# Replacements in a nanobody against a DUF4440 domain-containing protein

A helical lysine stood out on the target, a DUF4440 domain-containing protein: the starting nanobody surrounded it with aromatic side chains and a leucine. All structures and binding changes described here were computed, not measured.

Target: MTQQQADEFAEQWIEAWNSHDLDRIMAHYSEDLIFYSPVIVSLGVNDKGRIDGKELLQLYFKKGLNAYPELNFKLLHVFCGIDSLVIQYESVNGKLAAELMQFGMPTLATRVACHYQNTNRQ

Starting nanobody: QVQLVESGGGLVQAGGSLRLSCAASGSISGTFFMGWYRQAPGKERELVAAIYRNDDIDYADSVKGRFTISRDNAKNTVYLQMNSLKPEDTAVYYCNFLKPSSDGDDPDPEAYWGKGTPVTVSS

Numbering is sequential along each chain, and residues belong to the nanobody unless marked as the target's. The lysine, target K63, met F33, Y37, Y52 and L98, while CDR3 extended across target S42, L43 and K95. Each step began from the best design so far and was compared with it.

## Step 1: R to K at position 53, D to K at 56

With these replacements, predicted binding weakened sharply. In CDR2, R53 had only grazed target N66, and D56 target K62. The variant could not be placed reliably, but K56 may have repelled the target's lysine. The starting design stayed.

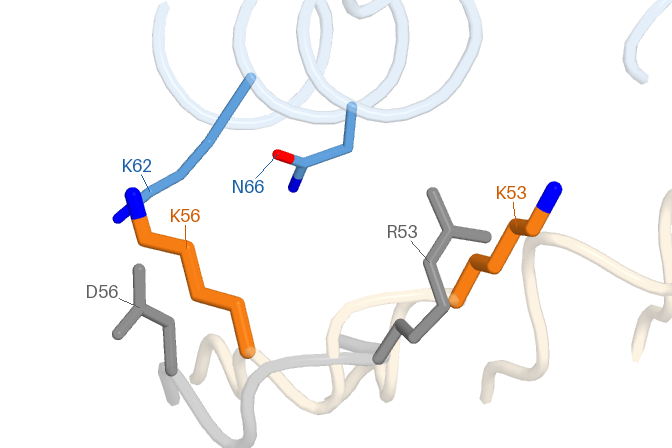
R to K at 53 and D to K at 56 near target K62 and N66, with old side chains gray, new ones orange and target residues blue. These views use one predicted model apiece and draw its polar contacts as dashes; the text follows the consensus of the predictions, so the two can differ.

## Step 2: L to F at position 98, P to L at 107

Per the model, this CDR3 pair probably left recognition intact. F98 still lay against target K63 and also reached target L43 and G44. L107 kept the backbone hydrogen bond to target Y68 while trading target N93 for Y116. The extra packing brought no evident benefit, and neither replacement was kept.

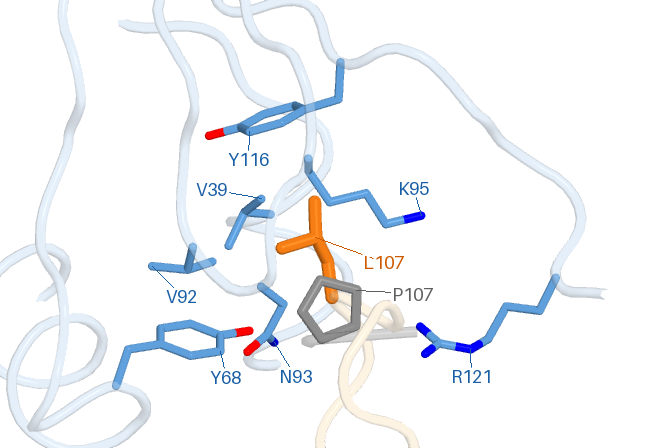
P to L at 107 among target Y68, N93, K95 and Y116.

## Step 3: F to L at position 33, D to N at 58, Y to N at 59

What followed for modelled binding was severe impairment, with no dependable pose. F33 in CDR1 had rested on target K63. In CDR2, D58 had formed a salt bridge with target K62, and Y59 had brushed target E55. Losing a ring or the charge could have been responsible; all three were discarded.

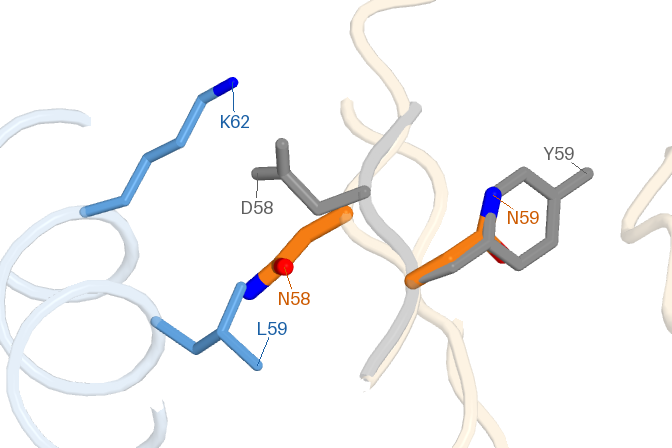
D to N at 58 and Y to N at 59, overlaid on the earlier pose beside target L59 and K62.

## Step 4: D to N at position 56, D to T at 108, P to L at 109

My read on this set: probably a large loss in predicted affinity. D56 had been near target K62, D108 had hydrogen-bonded to target S42, and P109 had leaned on target L43. No convincing complex emerged, perhaps because removing two acids suited this lysine-rich site poorly. The set was dropped.

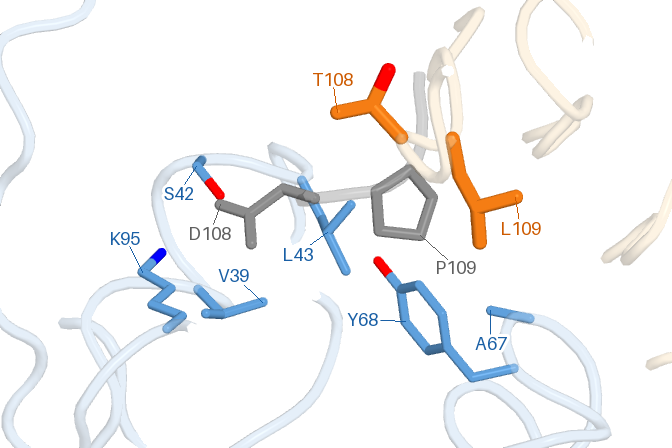
D to T at 108 and P to L at 109, overlaid on the earlier pose near target V39, S42 and L43.

## Step 5: N to D at position 54, G to P at 104

The computed outcome for engagement was an improvement. Neither position, in CDR2 and CDR3 respectively, touched the target steadily before or after, so contacts did not explain it. Added negative charge or a stiffer loop might have helped. Both replacements were carried forward.

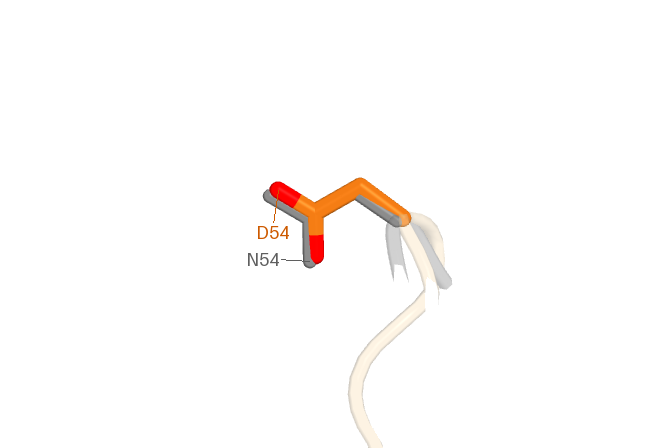
N to D at 54, with no target residue close enough to draw.

## Step 6: P to R at position 100, A to G at 111

Once these CDR3 replacements were applied, binding was predicted to strengthen. P100 had lacked a steady partner, whereas R100 formed a salt bridge with target E70, lay against target Y68 and hydrogen-bonded to the backbone of target A67. These gains plausibly outweighed looser contact between position 111 and target L43, and a lost bridge from framework E44 to target K48. Both replacements were kept.

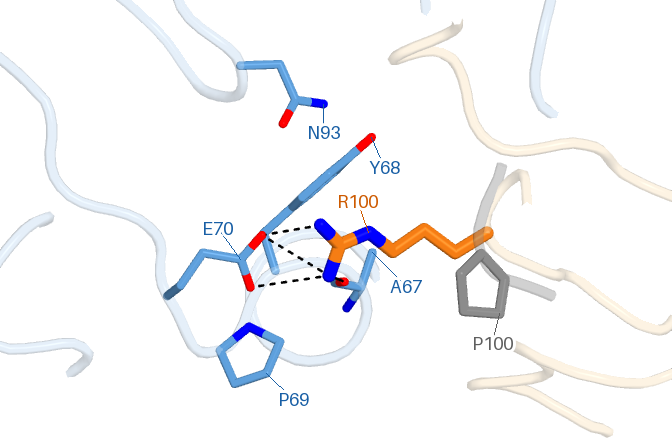
P to R at 100 beside target A67, Y68 and E70.

## Step 7: Y to D at position 52, D to Y at 56, G to I at 111

According to the model, recognition probably suffered greatly, and no reliable pose remained. Y52 had covered target K62 and N66, D56 had by now paired with that lysine, and G111 had skimmed target S42 and L43. The CDR2 ring and acid may not have been interchangeable, or isoleucine may have crowded CDR3. Nothing was retained.

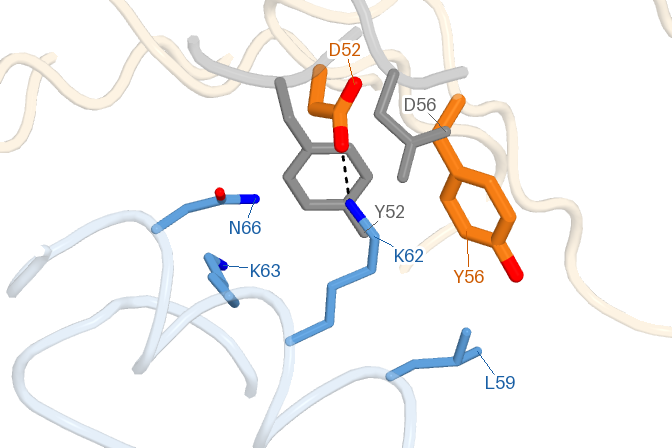
Y to D at 52 and D to Y at 56 near target K62 and N66.

## Step 8: R to K at position 53, R to P at 100, D to E at 108

The predicted consequence was heavy impairment, without a trustworthy complex. R53 had hydrogen-bonded to the backbone of target N66, while R100 and D108 had bridged to target E70 and K95. Proline could not replace arginine's charge, and even the conservative replacements altered geometry or reach. The set was rejected.

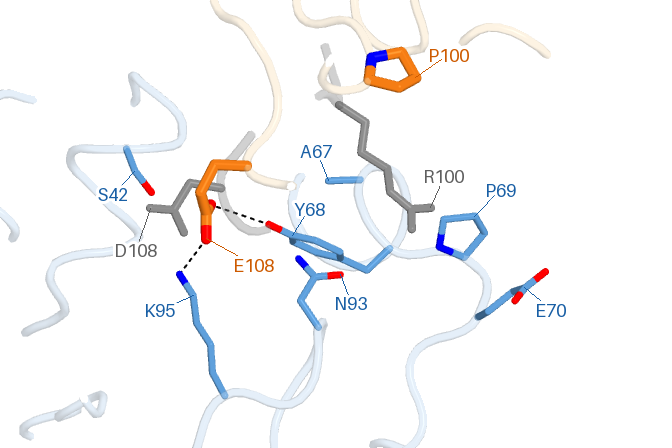
D to E at 108 and R to P at 100 near target Y68, E70 and K95.

## Step 9: R to A at position 53, L to G at 98, G to H at 111

I read this as a probable loss in modelled affinity. A53 gave up the bond to target N66, and G98 lost the packing against target L43 and K63. H111 reached target L43, but the nanobody shifted and R100 lost its bridge to target E70. The shortened side chains likely removed support, and none of the three was kept.

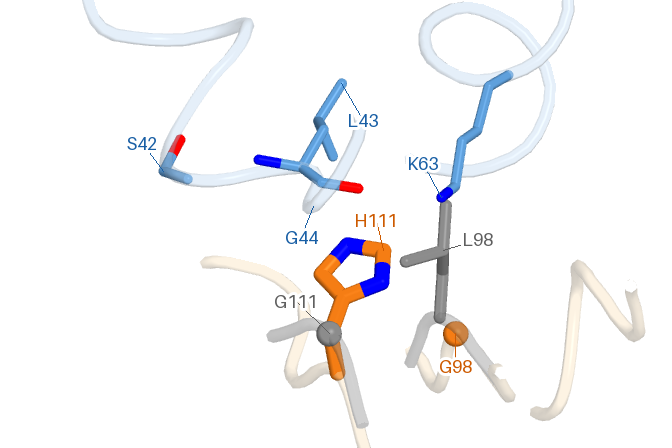
G to H at 111 and L to G at 98 near target L43 and K63.

## Step 10: F to L at position 32, Y to L at 52, D to E at 105

The result for predicted engagement was a large loss. F32 had spread over target K63, N66 and A67; L32 made only a backbone hydrogen bond to target N66. L52 lost target K62, E105 had no steady partner, and the pose moved. Flat rings may have covered this helix better than leucines. The set was discarded.

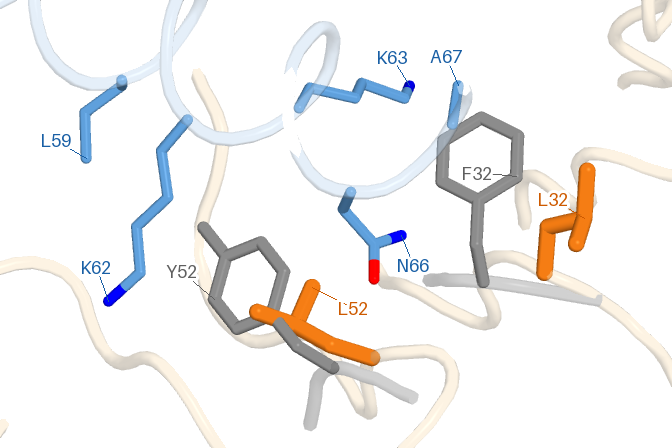
F to L at 32 and Y to L at 52 against target K62, K63, N66 and A67.

## Step 11: R to H at position 100, D to V at 108

With this pair, binding was expected to weaken drastically, and the model found no secure placement. Shorter, mostly neutral histidine and nonpolar valine presumably could not sustain the salt bridges to target E70 and K95. Neither went forward.

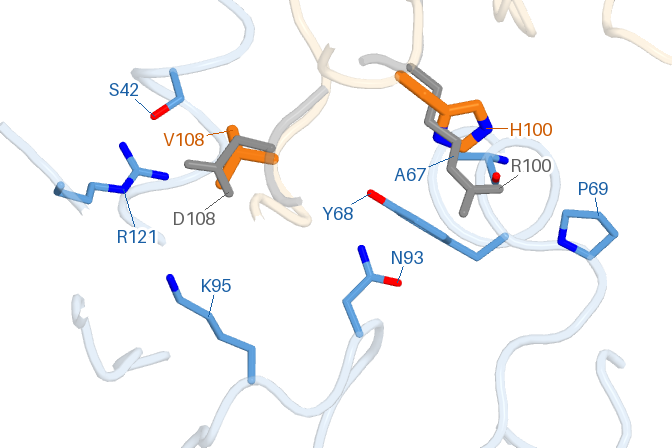
R to H at 100 and D to V at 108 near target A67, Y68 and K95.

## Step 12: L to G at position 98, P to L at 109

Per the model, these replacements probably impaired recognition severely. Both original residues had pressed against target L43; now G98 made no steady contact and L109 only glancing ones. The pose shifted and D108 lost its bridge to target K95, suggesting that CDR3 had been unseated. Both were dropped.

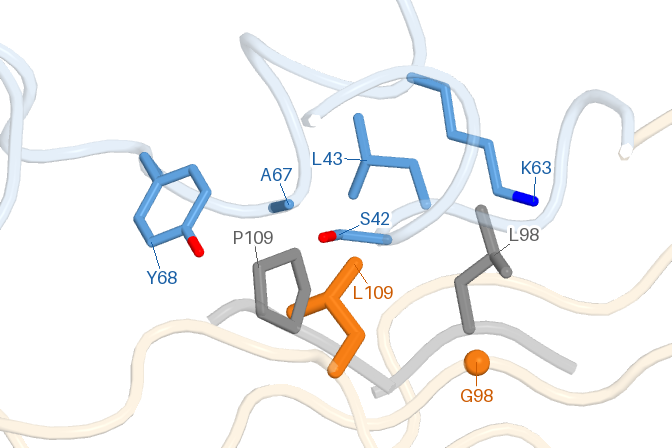
P to L at 109 and L to G at 98 near target S42, L43 and K63.

## Step 13: Y to D at position 52, R to A at 53, D to Q at 108

What followed was a steep decline in computed binding. Gone were the ring over target K62, the arginine bonding to target N66 and the charge facing target K95. With no credible pose, their contributions could not be separated. The best design so far stood.

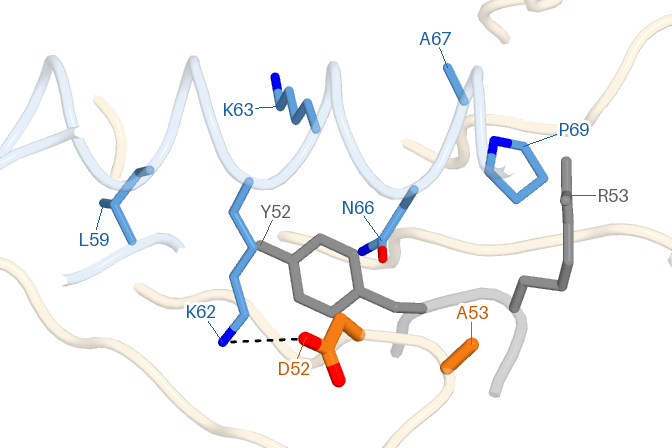
Y to D at 52 and R to A at 53 near target K62, N66 and P69.

## Step 14: Y to R at position 52, D to Y at 105, P to W at 107

My reading of the prediction: probably a major loss in affinity, with placement left uncertain. R52 may have repelled target K62, and tryptophan may have been too bulky where P107 had fitted against target N93 and K95. D105 had made little contact. None was adopted.

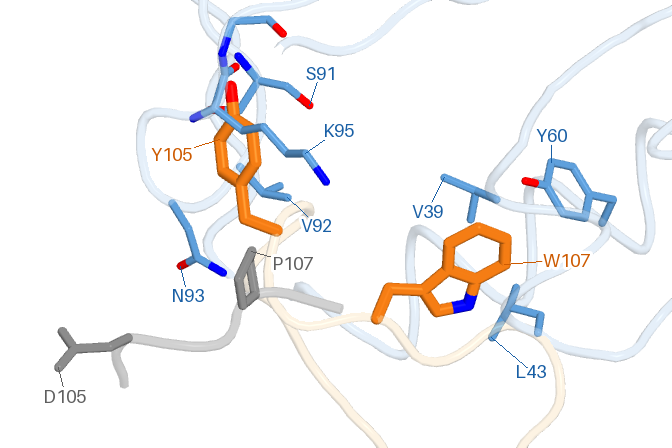
P to W at 107 and D to Y at 105, overlaid on the earlier pose near target V92, N93 and K95.

## Step 15: L to D at position 98, D to G at 105, P to A at 109

The modelled outcome for engagement was a large improvement. D98 still touched target L43 and formed a salt bridge with target K63, offering a countercharge that leucine could not. A109, which has the amide hydrogen proline lacks, made a backbone hydrogen bond to target S42. G105 only brushed the target's N118 to N120.

The backbones of S101 and D106 gained bonds to target Y68 and K95, while P107 lost its bond to target Y68. Charge pairing and loop rearrangement may both have contributed. All three replacements were carried forward.

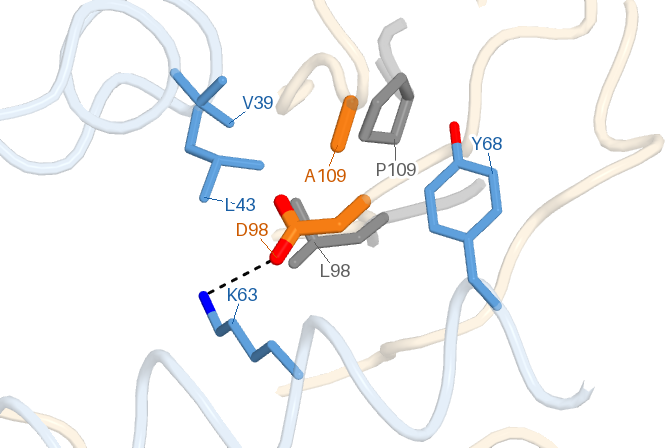
P to A at 109 and L to D at 98 near target L43, K63 and Y68.

## Step 16: D to Y at position 58, D to E at 98

With these replacements, binding was predicted to persist about unchanged. E98 preserved the bridge to target K63, although Y37 lost its hydrogen bond there. Y58 exchanged a bridge to target K62 for packing against target L59, and new CDR2 hydrogen bonds may have compensated. Neither was kept.

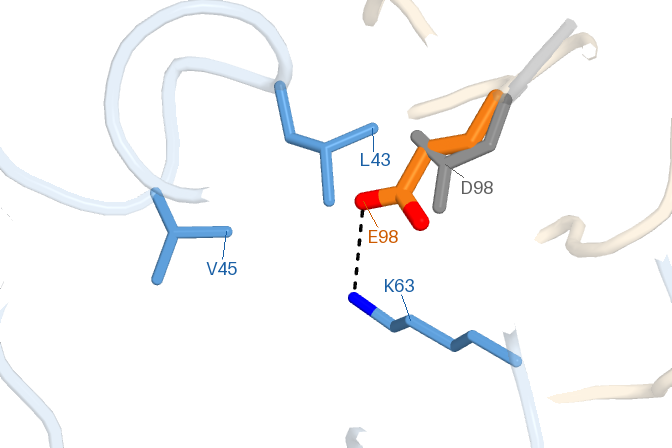
D to E at 98 beside target L43, V45 and K63.

## The final design and what the target wants

The overall best combined steps 5, 6 and 15, and was predicted to bind far better than the start, with a confidently modelled interface.

Final nanobody: QVQLVESGGGLVQAGGSLRLSCAASGSISGTFFMGWYRQAPGKERELVAAIYRDDDIDYADSVKGRFTISRDNAKNTVYLQMNSLKPEDTAVYYCNFDKRSSDPGDPDAEGYWGKGTPVTVSS

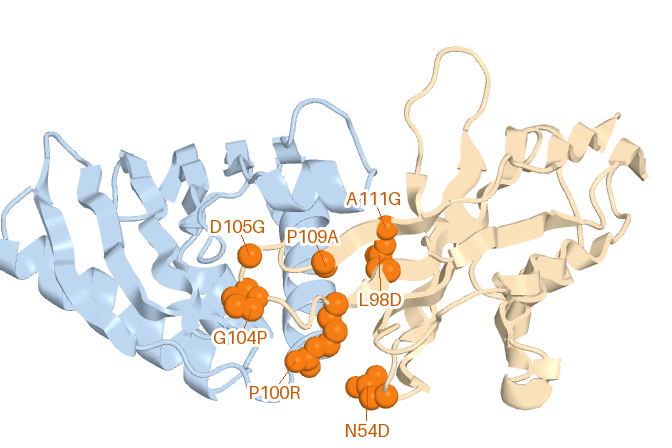
The final complex, with the target pale blue, the nanobody pale orange and side chains differing from the start as orange spheres.

Because replacements always came in groups, preferences at single positions remained inferences. The predictions favored aromatics at 32, 33 and 52 against the target's K62 to A67 helix, supported by framework Y37 and W113. They favored complementary charges: an acid at 98 for target K63, aspartate at 56 (and less strictly 58) for target K62, aspartate at 108 for target K95, and arginine at 100 for target E70. Arginine at 53 bonded to the target's backbone, and small residues at 109 and 111 bonded through their own backbones to target S42.

The predictions argued against removing those rings or arginines, replacing D56 or D108, putting positive charge beside target K62, leaving glycine at 98, or adding bulk through tryptophan at 107 or large side chains at 109 and 111.